Designing a minibinder against a bacterial nucleoside 2-deoxyribosyltransferase

The target is a bacterial nucleoside 2-deoxyribosyltransferase, with this sequence: MIAYLSGAMENAPKEGREWREDISDWLKCELNHGSLDPVVMSKETAIKENAKNYRAWKTTHPEKFKLFIQKIIYSDLTAVISESDYLICLWDENVIRGGGTHAEVTFAFWYKKPVYLVNNLNEIELSSWIEGCTDTIFESFSTLKQFLKIKYGK

The starting binder has this sequence: QSRESIEALKQALRDTIYEKIKEIYREKGQEPPSKETVEKVLKKLSARELNSFLKALKKIIKTYEESQ

The predicted pose of the binder on its target:
């Protein structure tokens, strides 16, 4: 089975690479599950498209930036809809300013992919929409890992 | 309403959760983790979070019942 790793990128420290690497390693070692890591995917797309400096294009070449971001969006949504079996979502204050995580969670819900959400905010701050899209909400990755081992483990 | 009543409710929920975990592992033909291991994770959870976790486990059990 394959997990898509949803969460903040642009607004997160190191694009949220560290938690994604940790959970990817855990999924492989403990469940023999694959993962779809959008940080890795976006870097691969940037290399393929000769677009390593694309973040600067937001101000210098806005149309070029938009075309490149559309490629990232198509790639991420394809991974959620067509390639993943379930989502793992880190919900922290870094996702509030962006829209990508909201969309990924919503598409997962629509296409009947279970969403397992780690909520790093208090319950009052989680919107009814996002809560409604989730299968289960966890307070930590430790609790999530325990649940996934119960559900998917050998 | 008292702190002792709330803690007793949470402990009852954790005990029920462990019983459901044992049931899930029985359906898989596997040995469950120790209660101590599970308790370390669950002791951090509020009563609402424990209820949510229990509901998720019951959903897993229902899928085994429906596949038979």
């Amino acid at each position: 089975m394959i997990a898509y790793l949803s969460g903040a990128m642009e607004n997160a420290p190191k694009e949220g690479r560290e938690w994604r690497e940790d959970i990817s390693d855990w999924l492989k070692c403990e469940l023999n599950h694959g993962s779809l890591d959008p940080v890795v995917m976006s870097k691969e797309t940037a290399i393929k498209e000769n677009a390593k400096n694309y973040r600067a294009w937001k101000t210098t070449h806005p149309e070029k930036f938009k075309l490149f971001i559309q490629k990232i969006i198509y790639s991420d949504l394809t991974a959620v809809i067509s390639e993943s079996d379930y989502l793992i979502c880190l919900w922290d204050e870094n996702v509030i300013r962006g829209g990508g995580t909201h969309a990924e969670v919503t598409f997962a819900f629509w296409y009947k992919k279970p969403v397992y959400l780690v909520n790093n905010l208090n319950e009052i701050e989680l919107s009814s929409w996002i809560e409604g899209c989730t299968d289960t909400i966890f307070e930590s990755f430790s609790t999530l890992k325990q649940f996934l081992k119960i559900k998917y483990g050998k | 309403q008292s702190r002792e009543s709330i803690e007793a409710l949470k402990q009852a929920l954790r005990d029920t959760i462990y019983e459901k975990i044992k049931e899930i592992y029985r359906e898989k033909g596997q040995e469950p983790p120790s209660k101590e291991t599970v308790e370390k994770v669950l002791k951090k959870l509020s009563a609402r979070e424990l209820n949510s976790f229990l509901k998720a486990l019951k959903k897993i059990i229902k899928t085994y019942e429906e596949s038979q």

Every structure and every effect on binding described here comes from computation, not from experiment.

What verdict would you give I to K at position 60 of the binder? Strongly unfavourable: predicted binding falls far below that of the parent, meaning the best design so far. I60, in the binder's third helix, rests against the target's F147 and K151, whereas the mutant finds no reliable placement on the target. Lysine likely suffers twice here, putting charge beside an aromatic ring and near another lysine.

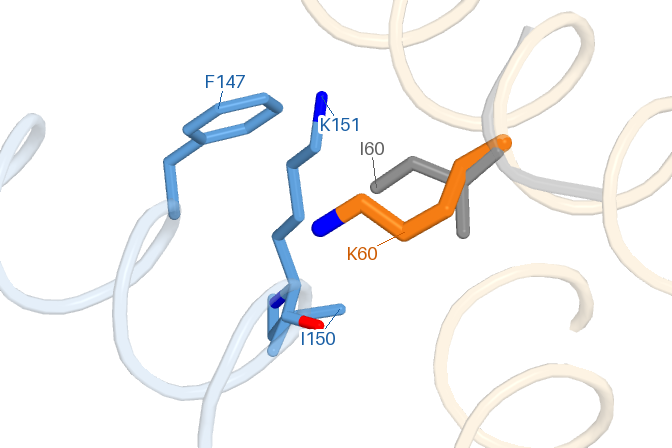
I to K at position 60, overlaid on the parent's pose near target F147, I150 and K151, with the old side chain gray, the new one orange and target residues blue. Only one of the repeated predictions is pictured each time, with dashes for its possible hydrogen bonds; some don't hold up in repeat predictions, and the text doesn't count them.

Would K to W at position 44, together with K to R at position 59, make the binder hold the target any differently? No, predicted binding is essentially the same, and the parent stays. Binder K44, in a loop, only grazes target E139, and tryptophan finds no lasting partner. In the third helix, R59 keeps the salt bridge K59 makes with target D135 and adds hydrogen bonds to that residue's backbone and to T136. Meanwhile, binder R48 stops packing against target E123.

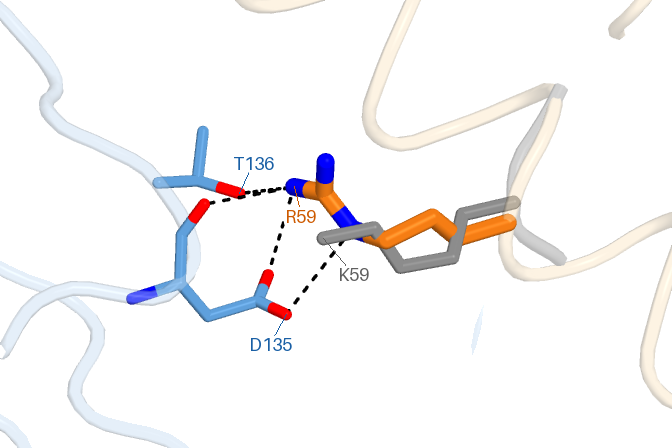
K to R at position 59, with target D135 and T136.

What happens when the binder carries I to W at position 24? Predicted binding deteriorates sharply. I24, in the first helix, lies against target I150, a natural pairing of aliphatic side chains. With tryptophan the complex cannot be modelled with confidence, perhaps because the large, rigid ring does not fit the space. The swap is dropped.

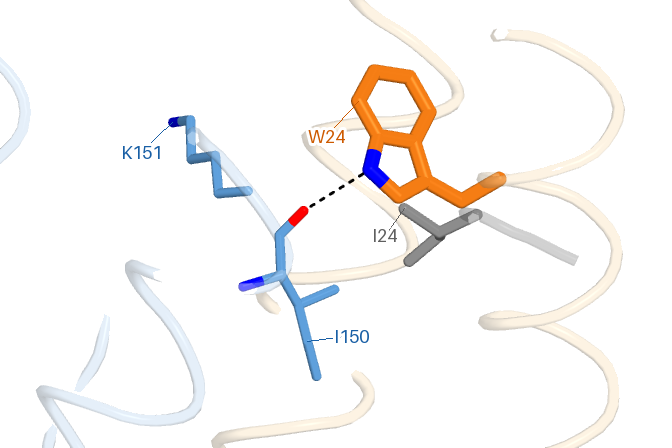
I to W at position 24, with target I150 and K151.

Tighter or looser binding after E to Y at position 49? Much looser, by prediction. Binder E49, in the third helix, leans on target E139 and lies near the like charge of E123, so removing an acid might seem helpful. Yet the mutant has no dependable binding arrangement and is discarded. An aromatic ring may be too bulky here.

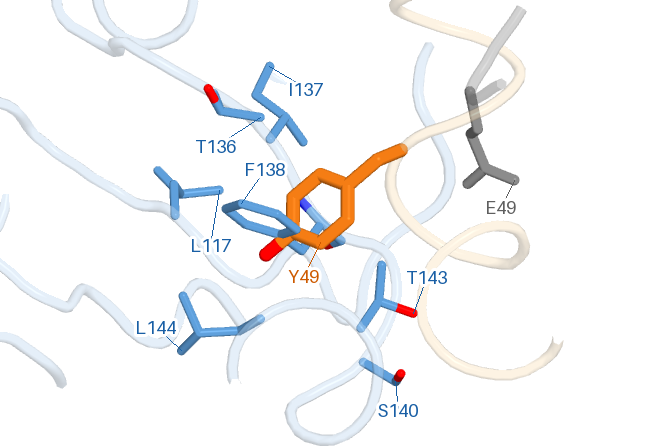
E to Y at position 49, overlaid on the parent's pose near target T136, I137, F138 and T143.

How would you judge A to I at position 56? Very unfavourably, since computed binding drops steeply. Binder A56 sets its methyl group against target T136 and F147 from the third helix. With isoleucine, no convincing complex emerges. The likely lesson is that the surfaces already meet closely, and a branched side chain pushes them apart. Alanine stays.

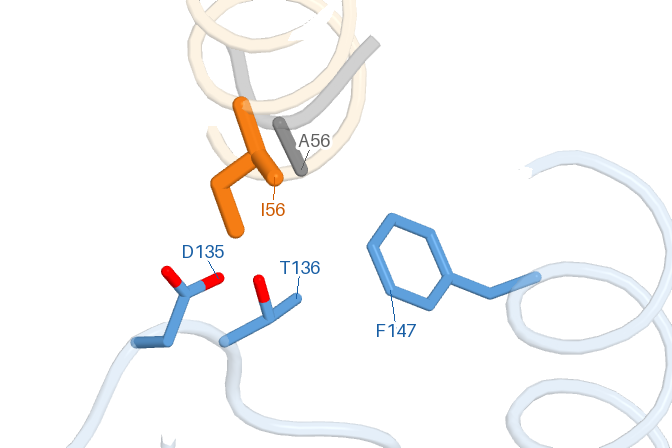
A to I at position 56, overlaid on the parent's pose near target D135, T136 and F147.

Would E to I at position 49 change how the binder holds the target? Yes, it is predicted to bind far more weakly. As with tyrosine, the charge near target E123 is gone, but so is any trustworthy placement. Neutralising this position is apparently not enough, and a bulky hydrophobic group may suit its partly acidic surroundings poorly. The starting design remains the parent.

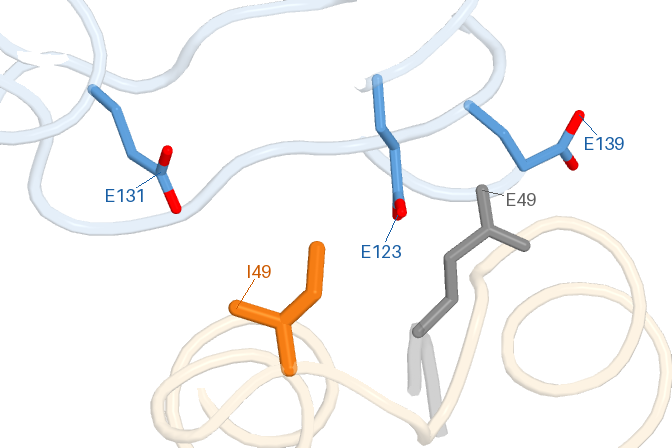
E to I at position 49, overlaid on the parent's pose near target E123, E131 and E139.

What does S to R at position 52 do to binding? Predicted binding improves. Binder S52, in the third helix, only brushes target T136 and I137. Arginine is long enough to lie against I137 and form a salt bridge with E123, plausibly using both its hydrocarbon stem and its charged tip. Binder K59 also gains a hydrogen bond to the backbone of target D135. This mutant becomes the parent.

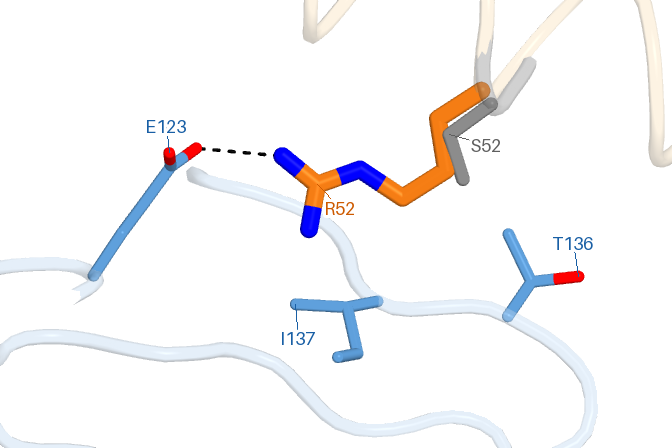
S to R at position 52, with target E123, T136 and I137.

Is binding tighter or looser with I to L at position 60? Looser in the model, so isoleucine stays. Binder I60 touches both F147 and K151 of the target, but leucine keeps only K151. Because the two side chains are isomers, shape seems to matter as well as hydrophobicity: moving the branch appears to cost the contact with the ring.

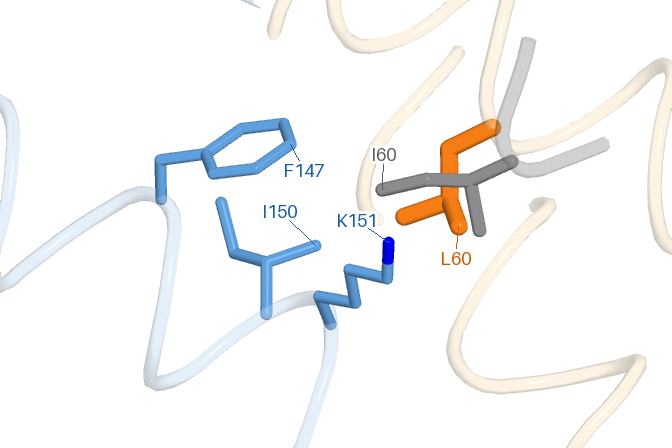
I to L at position 60, with target F147, I150 and K151.

What is your verdict on R to E at position 52 combined with I to R at position 60? Unfavourable; predicted binding goes down, and the binder sits differently. E52 gives up the bridge to target E123 and the packing on I137, and merely skims K151. R60 leaves target F147, lies along K151, Y152 and G153, and hydrogen bonds to the backbone of I150, K151 and G153. These new contacts apparently do not replace the old, though the blame cannot be divided between the swaps. Neither is kept.

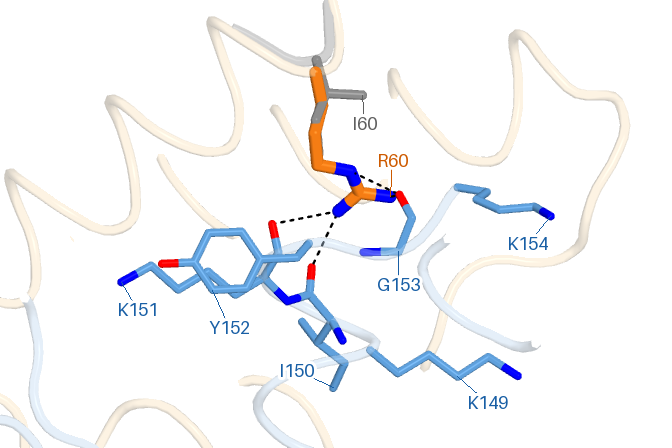
I to R at position 60, with the parent overlaid on the new pose, near target I150, K151, Y152 and G153.

Would L to T at position 45 make any difference? Yes, the binder is expected to bind far more strongly. In the loop before the third helix, L45 lies against target E139, while threonine settles on T143 instead. Nearby, binder S46 gains a hydrogen bond to target E139, V41 meets S142, and E49 meets F138. A smaller, more polar residue may let this stretch sit closer and open E139 to a polar partner. The new parent carries T45 and R52.

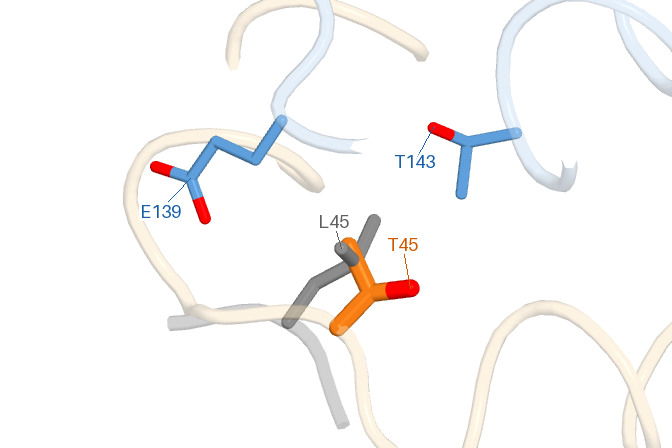
L to T at position 45, with target E139 and T143.

What happens with F to Y at position 53? Modelled binding deteriorates badly. Binder F53, in the third helix, nestles among target F138, Q146, F147 and I150, and the mutant has no credible docked structure. Tyrosine adds only a hydroxyl, which suggests that this largely nonpolar site lacks either room or a hydrogen-bond partner for it. Phenylalanine stays.

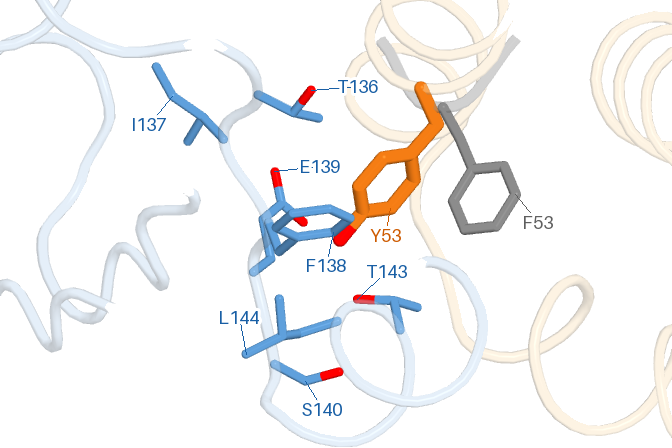
F to Y at position 53, overlaid on the parent's pose near target I137, F138, T143 and L144.

Tighter or looser after K to R at position 59 alone? Neither, really, in the prediction. Binder K59 already bonds to both the charge and the backbone of target D135. Arginine does the same and adds a hydrogen bond to T136, without a clear gain. Either positive side chain seems adequate, and the parent keeps lysine.

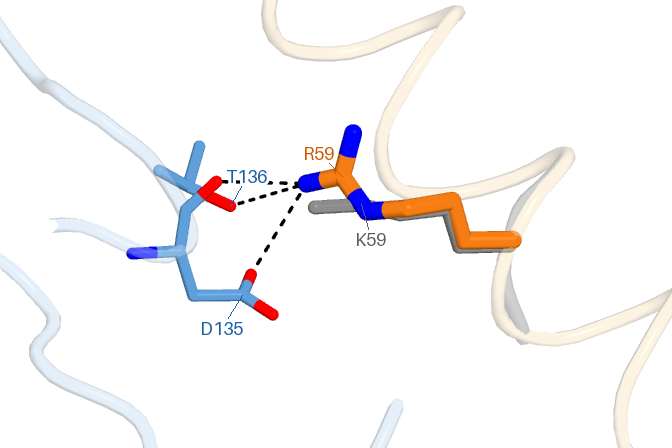
K to R at position 59, with target D135 and T136.

How would you rate F to Y at position 53 together with K to R at position 59? Highly unfavourable, with predicted binding far down. No reliable complex forms in the model, leaving no sign of the binder's aromatic packing or its bridge to target D135. Since arginine alone is neutral and tyrosine alone is just as disruptive, tyrosine is the likely cause. The parent is unchanged.

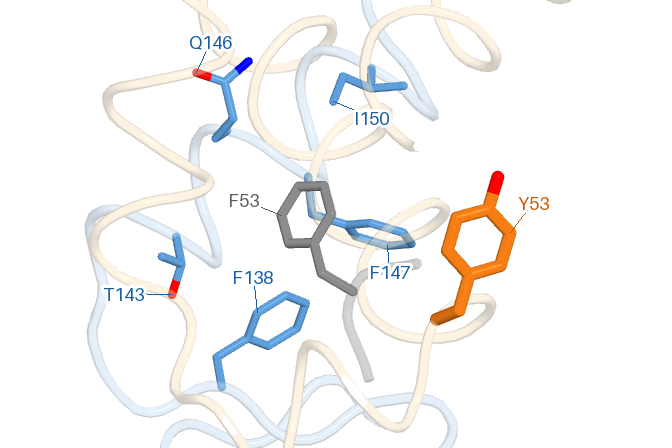
F to Y at position 53, overlaid on the parent's pose near target F138, T143, Q146, F147 and I150.

Would K to D at position 28, along with R to K at position 52, alter binding? Yes, it is computed to be far weaker, with no dependable placement. In the parent, K28 reaches from the first helix to the backbone of target I150 and G153, while R52 bridges E123 and E131 and rests on I137. Aspartate cannot donate hydrogen bonds as lysine does, and lysine lacks arginine's broad tip. Either swap could be responsible, and both are dropped.

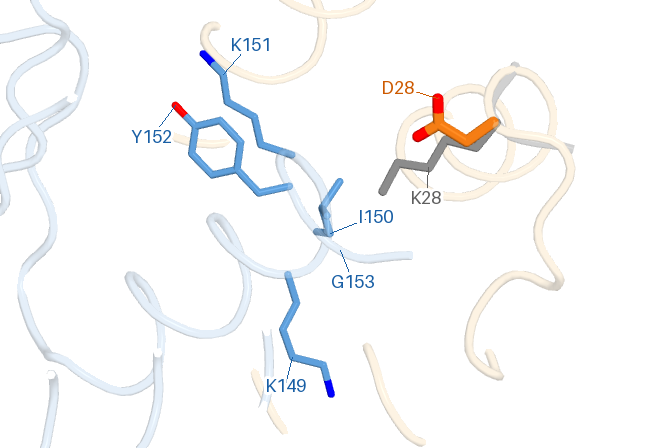
K to D at position 28, overlaid on the parent's pose near target I150, K151 and G153.

What happens when the binder carries E to G at position 49 and T to E at position 63? Predicted binding improves. In the parent, E49 packs against target F138, E139 and T143 and hydrogen bonds to T143 and the E139 backbone, but its charge lies close to that of E139. Glycine hardly touches E139 and removes the repulsion without the bulk of tyrosine or isoleucine. Further along the third helix, T63 has no steady partner, whereas E63 forms a salt bridge with target K151. Binder S46 gains a backbone hydrogen bond to target E139, while K59 loses its bond to the D135 backbone. Neither swap is tested alone, so the credit belongs to the pair, which passes into the new parent.

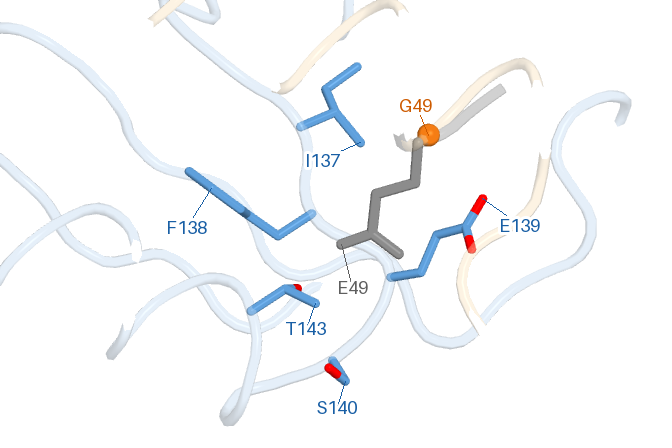
E to G at position 49, with target I137, F138, E139, S140 and T143.

Tighter or looser with E to A at position 66? Neither; predicted binding is about level. This position, late in the binder's third helix, makes no lasting target contact with either side chain, so there is probably little to gain or lose. The parent keeps glutamate.

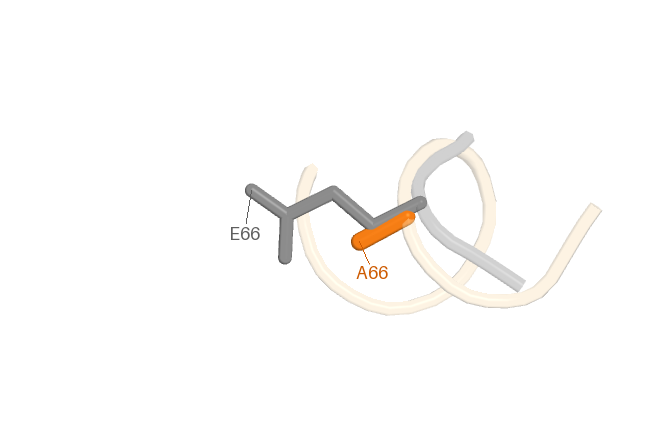
E to A at position 66, with no target residue close enough to draw.

The best design overall carries L to T at position 45, E to G at position 49, S to R at position 52 and T to E at position 63. Its interface is modelled with confidence, and it is predicted to bind far better than the starting design.

Its sequence is: QSRESIEALKQALRDTIYEKIKEIYREKGQEPPSKETVEKVLKKTSARGLNRFLKALKKIIKEYEESQ

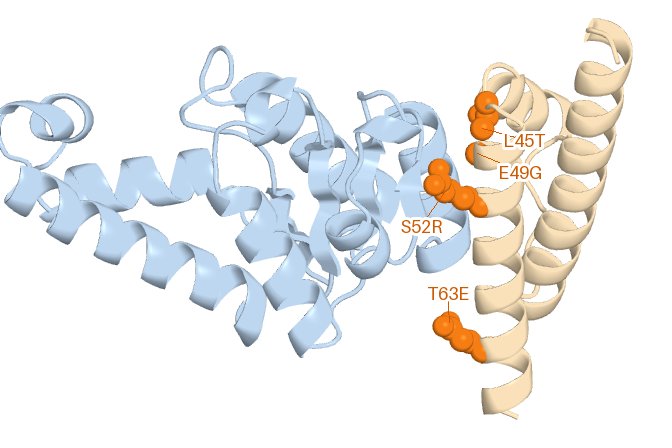
The whole final complex, with the target pale blue, the binder pale orange and the side chains that differ from the start as orange spheres.

The predictions favor a close-fitting nonpolar core against target F138, F147 and I150. On the binder, that means phenylalanine at 53, a small residue at 56 and isoleucine at 60, supported by L57 and by I21, I24 and Y25 around target I150. Added bulk at 24 or 56, a hydroxyl at 53, and leucine or lysine at 60 are all disfavored.

Around that core, the predictions favor complementary polar groups. Binder R48 and R52 face target E123, with R52 also reaching E131, and lysine or arginine at 59 meets D135. Binder K28 bonds to the backbone of target I150 and G153, and E63 pairs with K151, though neither is tested in isolation. Near target E139, the models prefer compact residues: threonine at 45, which seems to help indirectly since it has no steady contact in the final complex, S46 as a hydrogen-bond partner, and glycine at 49 alongside E63. Bulky hydrophobic side chains at 49 are best avoided, and the swaps tried at 44 and 66 offer no predicted gain.